Engineer: The target is a pyridoxamine 5'-phosphate oxidase N-terminal domain-containing protein from Gammaproteobacteria.

Target sequence: MTDLDPSQFIRRQNYGVLSTHSQTELGYPFGSITPYIISDQGEIVIFISHLAEHTNNIKANPKVSITIFDPADAANPGAGARITCLANAEPAQNEIQLREDYLAQFPEAEITLDLPGFHFYLLKLTRIRLVAGFGRVKWLDTSRLTL

Starting minibinder: SDEDVAEDEAEVKNLVVSEENKQIIRESLEALHRIFGGLSKLQLFGKLARILKPIDRDAYLPVLAFAKENGFTVRMLKAQ

Here is the predicted structure of the unmutated complex.
Amino acid sequence: MTDLDPSQFIRRQNYGVLSTHSQTELGYPFGSITPYIISDQGEIVIFISHLAEHTNNIKANPKVSITIFDPADAANPGAGARITCLANAEPAQNEIQLREDYLAQFPEAEITLDLPGFHFYLLKLTRIRLVAGFGRVKWLDTSRLTL
Amino acid sequence: SDEDVAEDEAEVKNLVVSEENKQIIRESLEALHRIFGGLSKLQLFGKLARILKPIDRDAYLPVLAFAKENGFTVRMLKAQ
């Protein structure tokens, strides 16, 4: 039995692998390393450019996943915990607080936050899959997850 | 480095930038011009590329491709 708390685990990390439906290579997934924050309302939020391929993929098909793992476990990923979040991506409606939260977590983004073409997207979770090393697996629906 | 230049040039060689994305890049260059002032068009493209490269490689390559349409090579941009 794993004692992995998905909310604490996700809040400890800064980046995940975002998987989107490739629009340039139909039928293939497209993976990108994407920073994220957690909003005051417990939502996974990404800040992505209209220029980026994963943004174009999301606009065509909002069904995504984000896989989150502890980079300290990169040398032996089979032993480390990881969480795959299934989600529907949608544009954020209120960006003022998100800008403050994003800058606090990623101070290097100060100039990026002032560039046109970057927008916040919410990853509205539908289901998560927890893997707690060496084949210990648990599925949770989103009603049990408060980030 | 010459390897970094060659790699980026290979990736942008046939990359077509949409008119919508070109407009976003122009607006980004205008924003940088307002923030920093006194930069040439080459310097603005170079600065935008350097800001985007570590953050969003998928946004970085279209900037290089559009700069190439404006007569600026990857080598010229990286020299800035």

All structures and binding effects here are computed predictions, untested by experiment.

The starting binder is the first reference, and its Glu27 and Ser28 rest against target Pro116. Is E27Y with S28V predicted to engage the target more strongly?

Analyst: No, far less strongly. The variant has no reliable modelled placement, so contacts cannot show which swap is responsible.

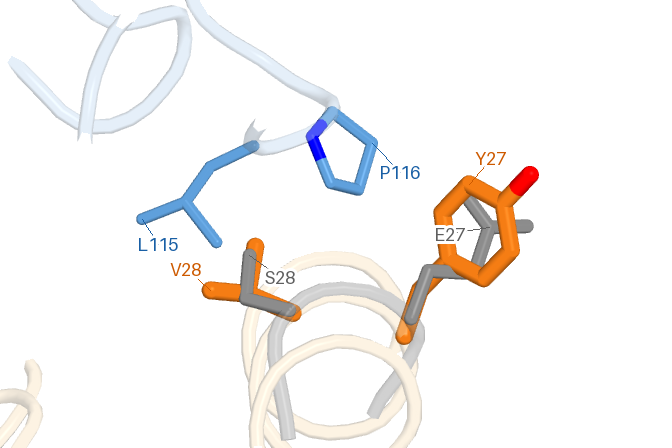
E27Y and S28V near target Leu115 and Pro116, with old side chains gray, new ones orange and target residues blue. Only one of the repeated predictions is pictured each time, with dashes for its possible hydrogen bonds; the text counts only contacts that most of the models share.

Engineer: Binder Leu48, in helix 3, grazes target Leu115. Is L48I favourable or unfavourable for predicted binding?

Analyst: Unfavourable. Isoleucine makes no lasting contact, and binder Asp58 loses target Phe30. Branching near the backbone may fit this spot poorly.

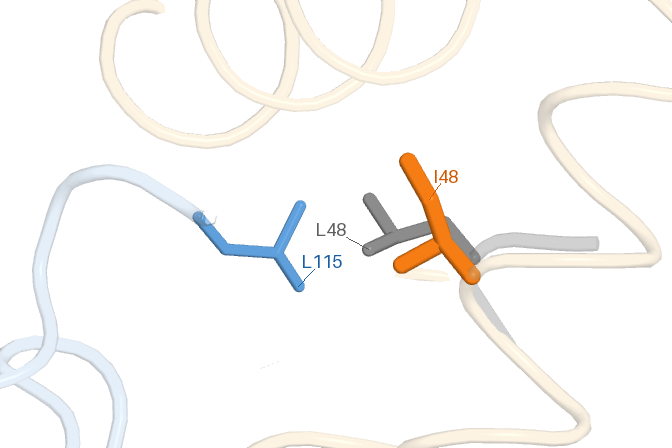
L48I with target Leu115.

Engineer: In binder helix 2, Ala31 brushes target Asp114, Leu115 and Pro116, while Ile35 has no consistent partner. Is modelled binding preserved, improved or reduced after A31V with I35R?

Analyst: Greatly improved, and this variant becomes the reference. Valine packs against target Asp114 and Leu115, and arginine forms salt bridges with target Glu110 and Asp114. Both fuller packing and complementary charge may contribute.

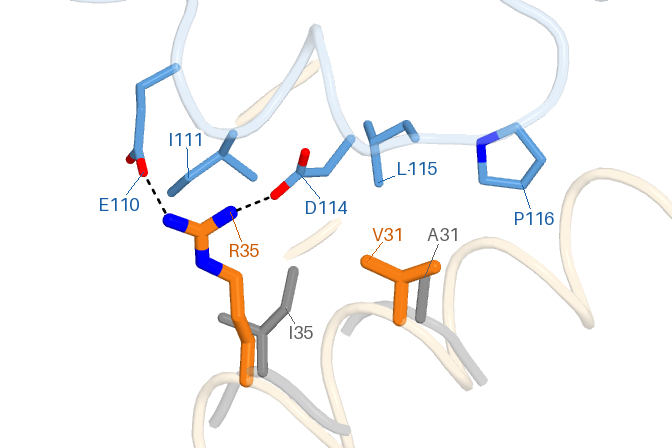
A31V and I35R with target Glu110, Asp114 and Leu115.

Engineer: V31E with R35K replaces that packing valine and bridging arginine. Is it a predicted improvement on the reference?

Analyst: No, a step backward. Glutamate still meets target Leu115 but brings negative charge near target Asp114, and lysine bridges only to that aspartate. Repulsion, the missing bridge or both could be responsible.

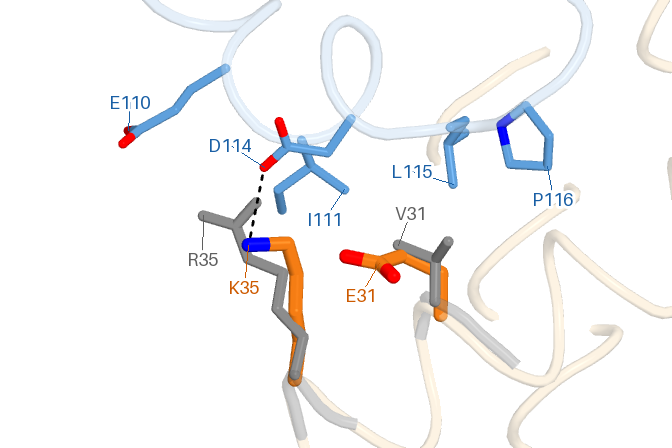
V31E and R35K with target Glu110, Asp114 and Leu115.

Engineer: Binder Ser28 sits against target Pro116. What is S28L expected to do to binding?

Analyst: It weakens predicted binding sharply, leaving no trustworthy bound arrangement. Together with the earlier valine variant, this suggests there is little room here.

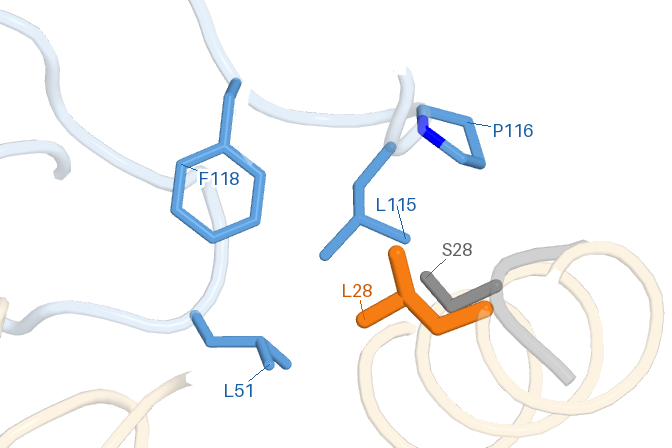
S28L with target Leu51, Leu115, Pro116 and Phe118.

Engineer: Binder Ala6, in helix 1, has no regular contact, while Asp58, in helix 4, touches target Ala52 and the similarly charged Glu53. Is A6E with D58L expected to bind more strongly?

Analyst: No, about as strongly, so neither swap is kept. Glutamate finds no partner, and leucine lies against target Phe30, Ser32, Ala52 and His54. The contacts don't explain why this brings no gain.

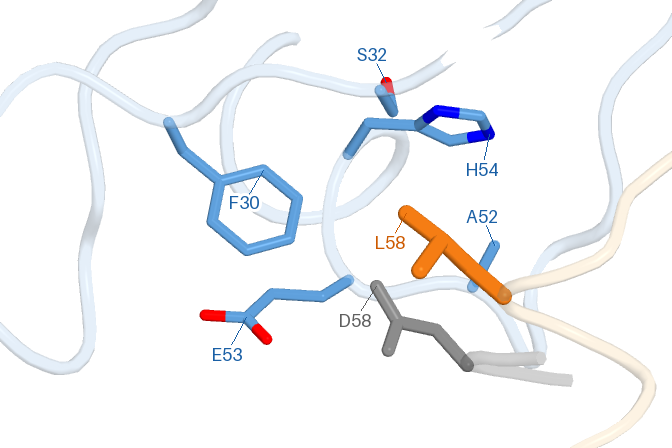
D58L with target Phe30, Ser32, Ala52, Glu53 and His54.

Engineer: In binder helix 2, Glu20 touches and hydrogen-bonds to target His50, and Ile25 meets target Leu51. Is the prediction for E20G with I25V favourable or unfavourable?

Analyst: Unfavourable. Valine keeps its contact, but glycine loses the histidine, and binder Ile55 leaves target Thr112. The missing hydrogen bond and glycine's flexibility may matter, though neither swap is isolated.

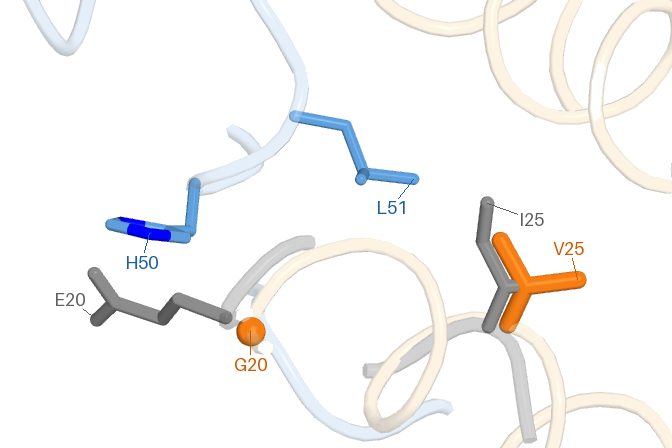
E20G and I25V with target His50 and Leu51.

Engineer: In binder helix 4, Ala59 rests on target Leu51, which binder Pro62 only skims. Do A59L and P62Q preserve, improve or reduce computed binding?

Analyst: They improve it, and both join the reference. Leucine reaches target Ser49, Leu51, Ala52 and Phe118, while glutamine hydrogen-bonds to the backbone of target Leu51. Broader burial and the added bond could each help.

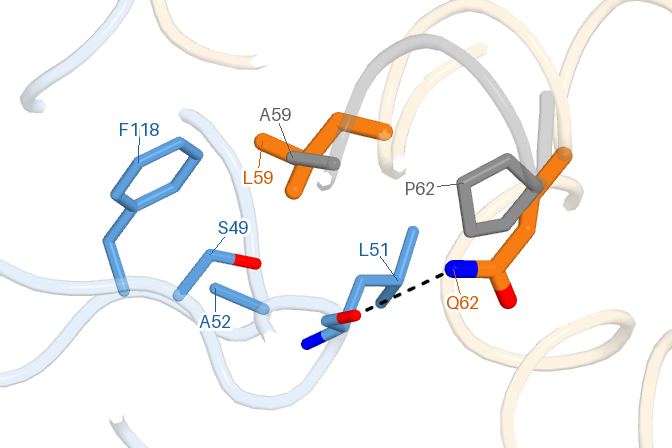
A59L and P62Q with target Ser49, Leu51, Ala52 and Phe118.

Engineer: Binder Asn21, in helix 2, also contacts target Leu51. Is N21V predicted to improve on the reference?

Analyst: No, it is a large step backward. Valine keeps that contact, and binder Asp56 gains a hydrogen bond to target Ser49. However, binder Glu20, Ile25 and Leu59 lose packing against target His50, Leu51 and Ser49, respectively, suggesting that the binder shifts.

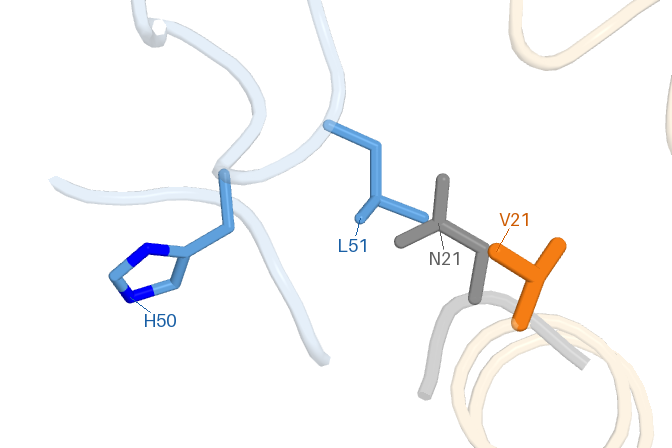
N21V with target His50 and Leu51.

Engineer: Binder Leu48 now packs against target Leu115, and binder Gln62 bonds to target Leu51's backbone. What do L48P and Q62V do to modelled binding?

Analyst: They weaken it greatly. Proline loses contact, valine merely grazes target Leu51, and binder Ile25, Leu52 and Ile55 lose packing. Proline may distort helix 3, and valine's side chain cannot hydrogen-bond.

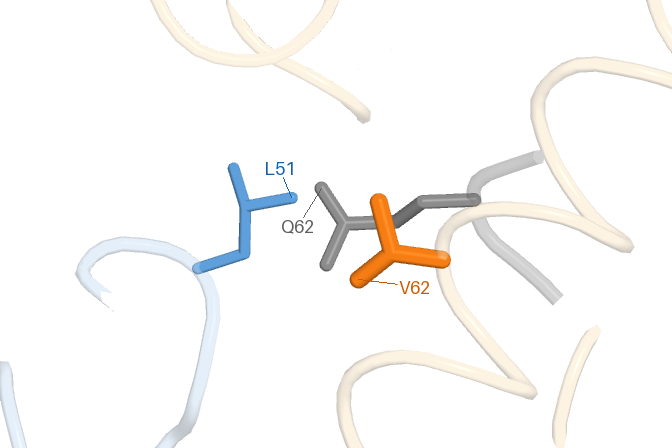
Q62V with target Leu51.

Engineer: Binder Arg35 bridges target Glu110 and Asp114, and binder Leu48 meets target Leu115. Is stronger engagement predicted for R35K with L48Q?

Analyst: No, much weaker. Lysine bridges only to target Asp114, glutamine has no steady partner, and binder Ile25 leaves target Leu51. Losing a bridge and losing nonpolar packing may both count.

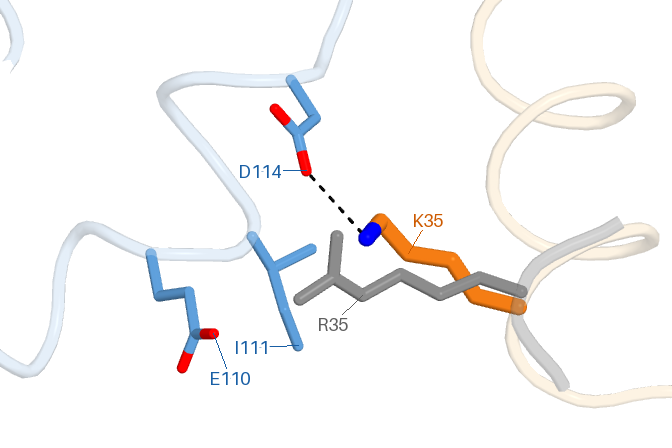
R35K with target Glu110, Ile111 and Asp114.

Engineer: Is L48R alone, replacing the leucine against target Leu115, favourable or unfavourable in the predictions?

Analyst: Strongly unfavourable. No dependable placement emerges, perhaps because a long, charged side chain suits this nonpolar contact poorly.

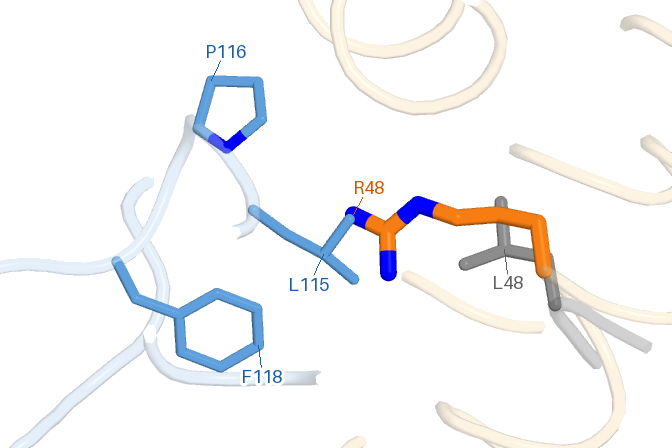
L48R with target Leu115, Pro116 and Phe118.

Engineer: L48K replaces the same leucine beside target Leu115. Is expected binding preserved, improved or reduced?

Analyst: Greatly reduced. Lysine holds no contact, binder Ile25 loses target Leu51, and binder Leu59 loses target Ala52 and Phe118. The original leucine may help seat the wider interface.

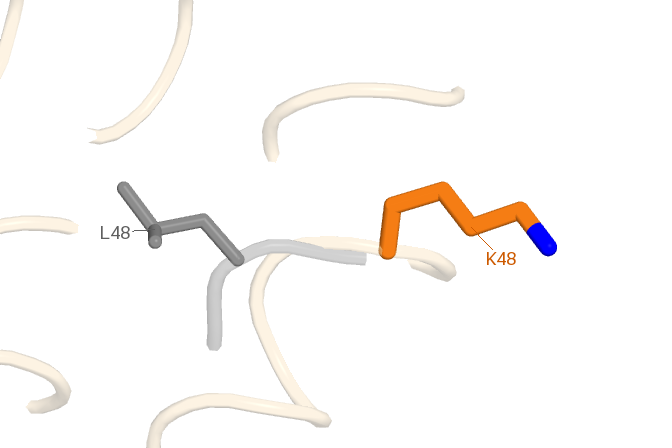
L48K, with the old binder overlaid on the new pose and no target residue near enough to draw.

Engineer: Binder Glu20 bonds to target His50, and binder Leu59 covers target Ser49, Leu51, Ala52 and Phe118. Is E20Y with L59D a predicted improvement?

Analyst: No, a major setback. Tyrosine touches the histidine without bonding, while aspartate hydrogen-bonds to target Ser49 and packs only against target Leu51. Despite new contacts elsewhere, binder Ile24, Ile25 and Gln62 lose interactions with that leucine. Reduced nonpolar coverage is one plausible cause.

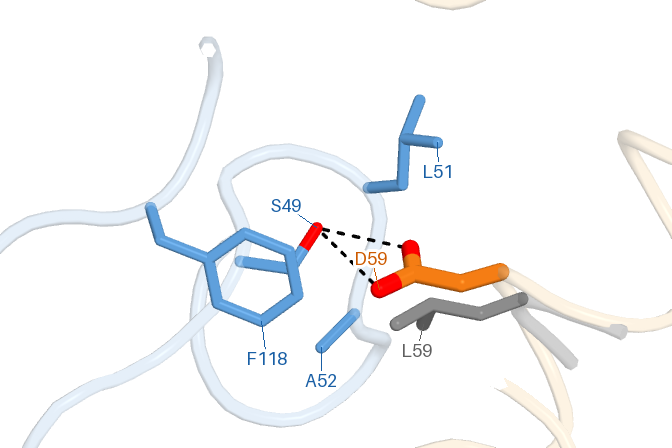
L59D with target Ser49, Leu51, Ala52 and Phe118.

Engineer: Binder Leu52, in helix 3, leans on target Phe118. What does L52F do to predicted binding?

Analyst: It strengthens it, and this variant becomes the reference. Phenylalanine spans target Leu51, Leu115 and Phe118. The larger ring probably fills this hydrophobic patch better, although binder Ile25 and Ile51 lose target Leu51 and Ile111, respectively.

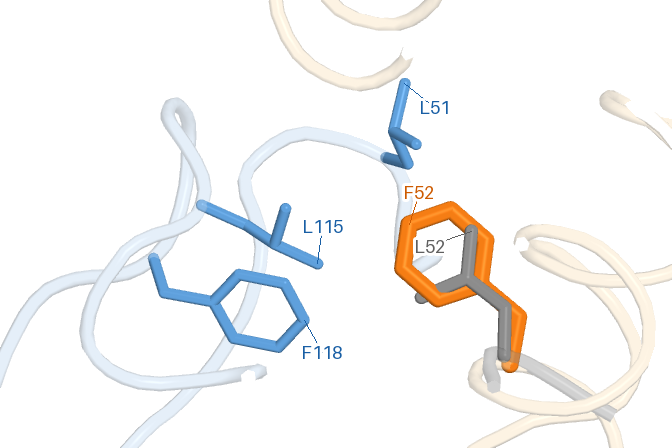
L52F with target Leu51, Leu115 and Phe118.

Engineer: Binder Asn21 touches target Leu51, and binder Asp58 now hydrogen-bonds to target Glu53's backbone, near its negative charge. Are N21M and D58L expected to tighten engagement?

Analyst: No, to loosen it greatly. Methionine retains target Leu51, which the new leucine only brushes. The backbone bond disappears, and binder Phe52 and Leu59 lose target Leu51 and Phe118, respectively. D58L looks neutral earlier, which casts suspicion on N21M, but the reference differs.

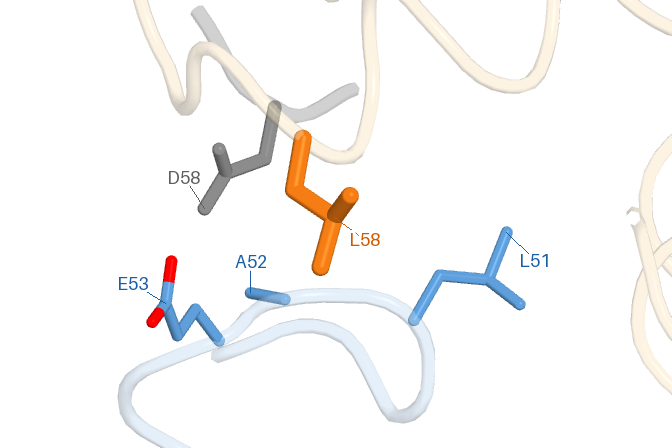
D58L with target Leu51, Ala52 and Glu53.

Engineer: Binder Glu27 rests on target Pro116, and binder Phe52 spans target Leu51, Leu115 and Phe118. Is E27Y with F52L favourable or unfavourable for computed binding?

Analyst: Unfavourable. Tyrosine keeps the proline contact, but leucine reaches only target Phe118. Binder Val31 loses target Leu115, while binder Ile25 and Gln62 gain packing against target Leu51. Giving up the phenylalanine probably contributes.

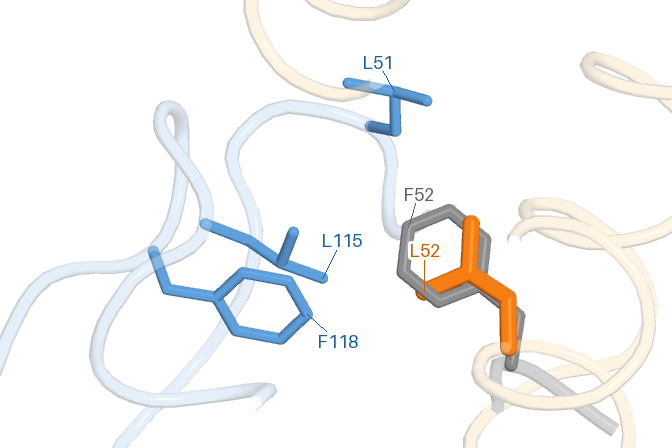
F52L with target Leu51, Leu115 and Phe118.

Engineer: In binder helix 2, Asn21 meets target Leu51, and Leu32 skims target Ile111 and Leu115. Is predicted binding preserved, improved or reduced after N21W with L32T?

Analyst: Sharply reduced. Tryptophan retains target Leu51, but threonine has no stable contact. Among other shifts, binder Glu20 loses target His50 and binder Phe52 loses target Leu51. The bulky tryptophan may displace its neighbours, though threonine could share the blame.

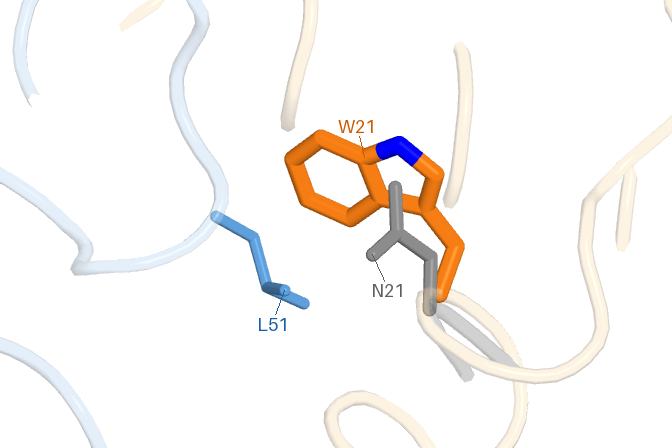
N21W with target Leu51, the old binder overlaid on the new pose.

Engineer: Binder Glu27 contacts target Pro116, and binder Gln62 bonds to target Leu51's backbone. Is E27W with Q62D predicted to beat the reference?

Analyst: No, it falls behind. Tryptophan keeps the proline contact, aspartate hardly reaches target Leu51, and binder Val31 loses target Asp114. Aspartate's side chain cannot donate glutamine's hydrogen bond, which may explain part of the loss.

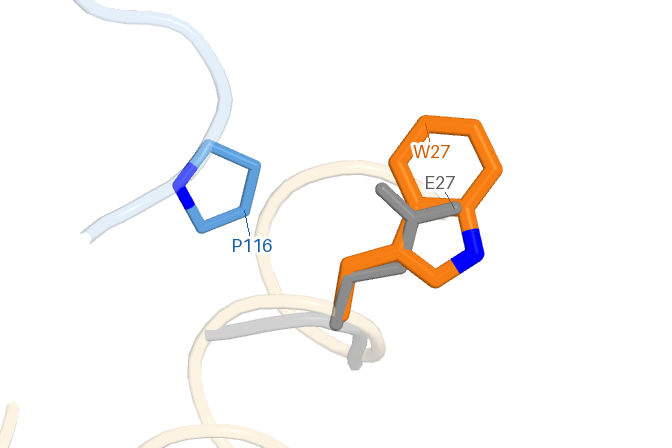
E27W with target Pro116.

Engineer: Which design comes out best overall?

Analyst: The one carrying A31V, I35R, L52F, A59L and P62Q. It is predicted to bind far better than the start, with a confidently modelled interface.

Final sequence: SDEDVAEDEAEVKNLVVSEENKQIIRESLEVLHRRFGGLSKLQLFGKLARIFKPIDRDLYLQVLAFAKENGFTVRMLKAQ

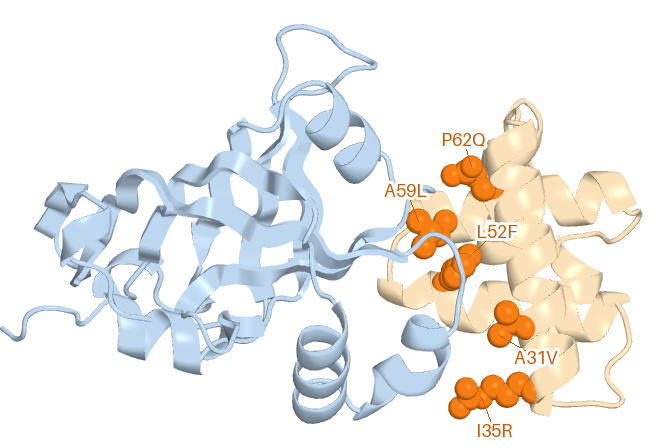
The final complex, with the target pale blue, the binder pale orange and side chains that differ from the start as orange spheres.

Engineer: What does this target want from a binder?

Analyst: The predictions favour hydrophobic coverage of target Leu51, Leu115 and Phe118, supplied by an aromatic ring at binder position 52, leucines at 48 and 59, and valine at 31. Around that patch, they favour binder Arg35 bridging target Glu110 and Asp114, binder Glu20 bonding to target His50, and binder Gln62 donating a hydrogen bond to target Leu51's backbone. Of the retained swaps, only L52F is assessed alone.

They also favour keeping the binder's small Ser28 and polar Asn21, and avoiding bulk at 28, hydrophobic replacements at 21 and every substitute tried at 48. Paired swaps argue, less directly, against negative charge at binder positions 31, 59 and 62 and against lysine at 35.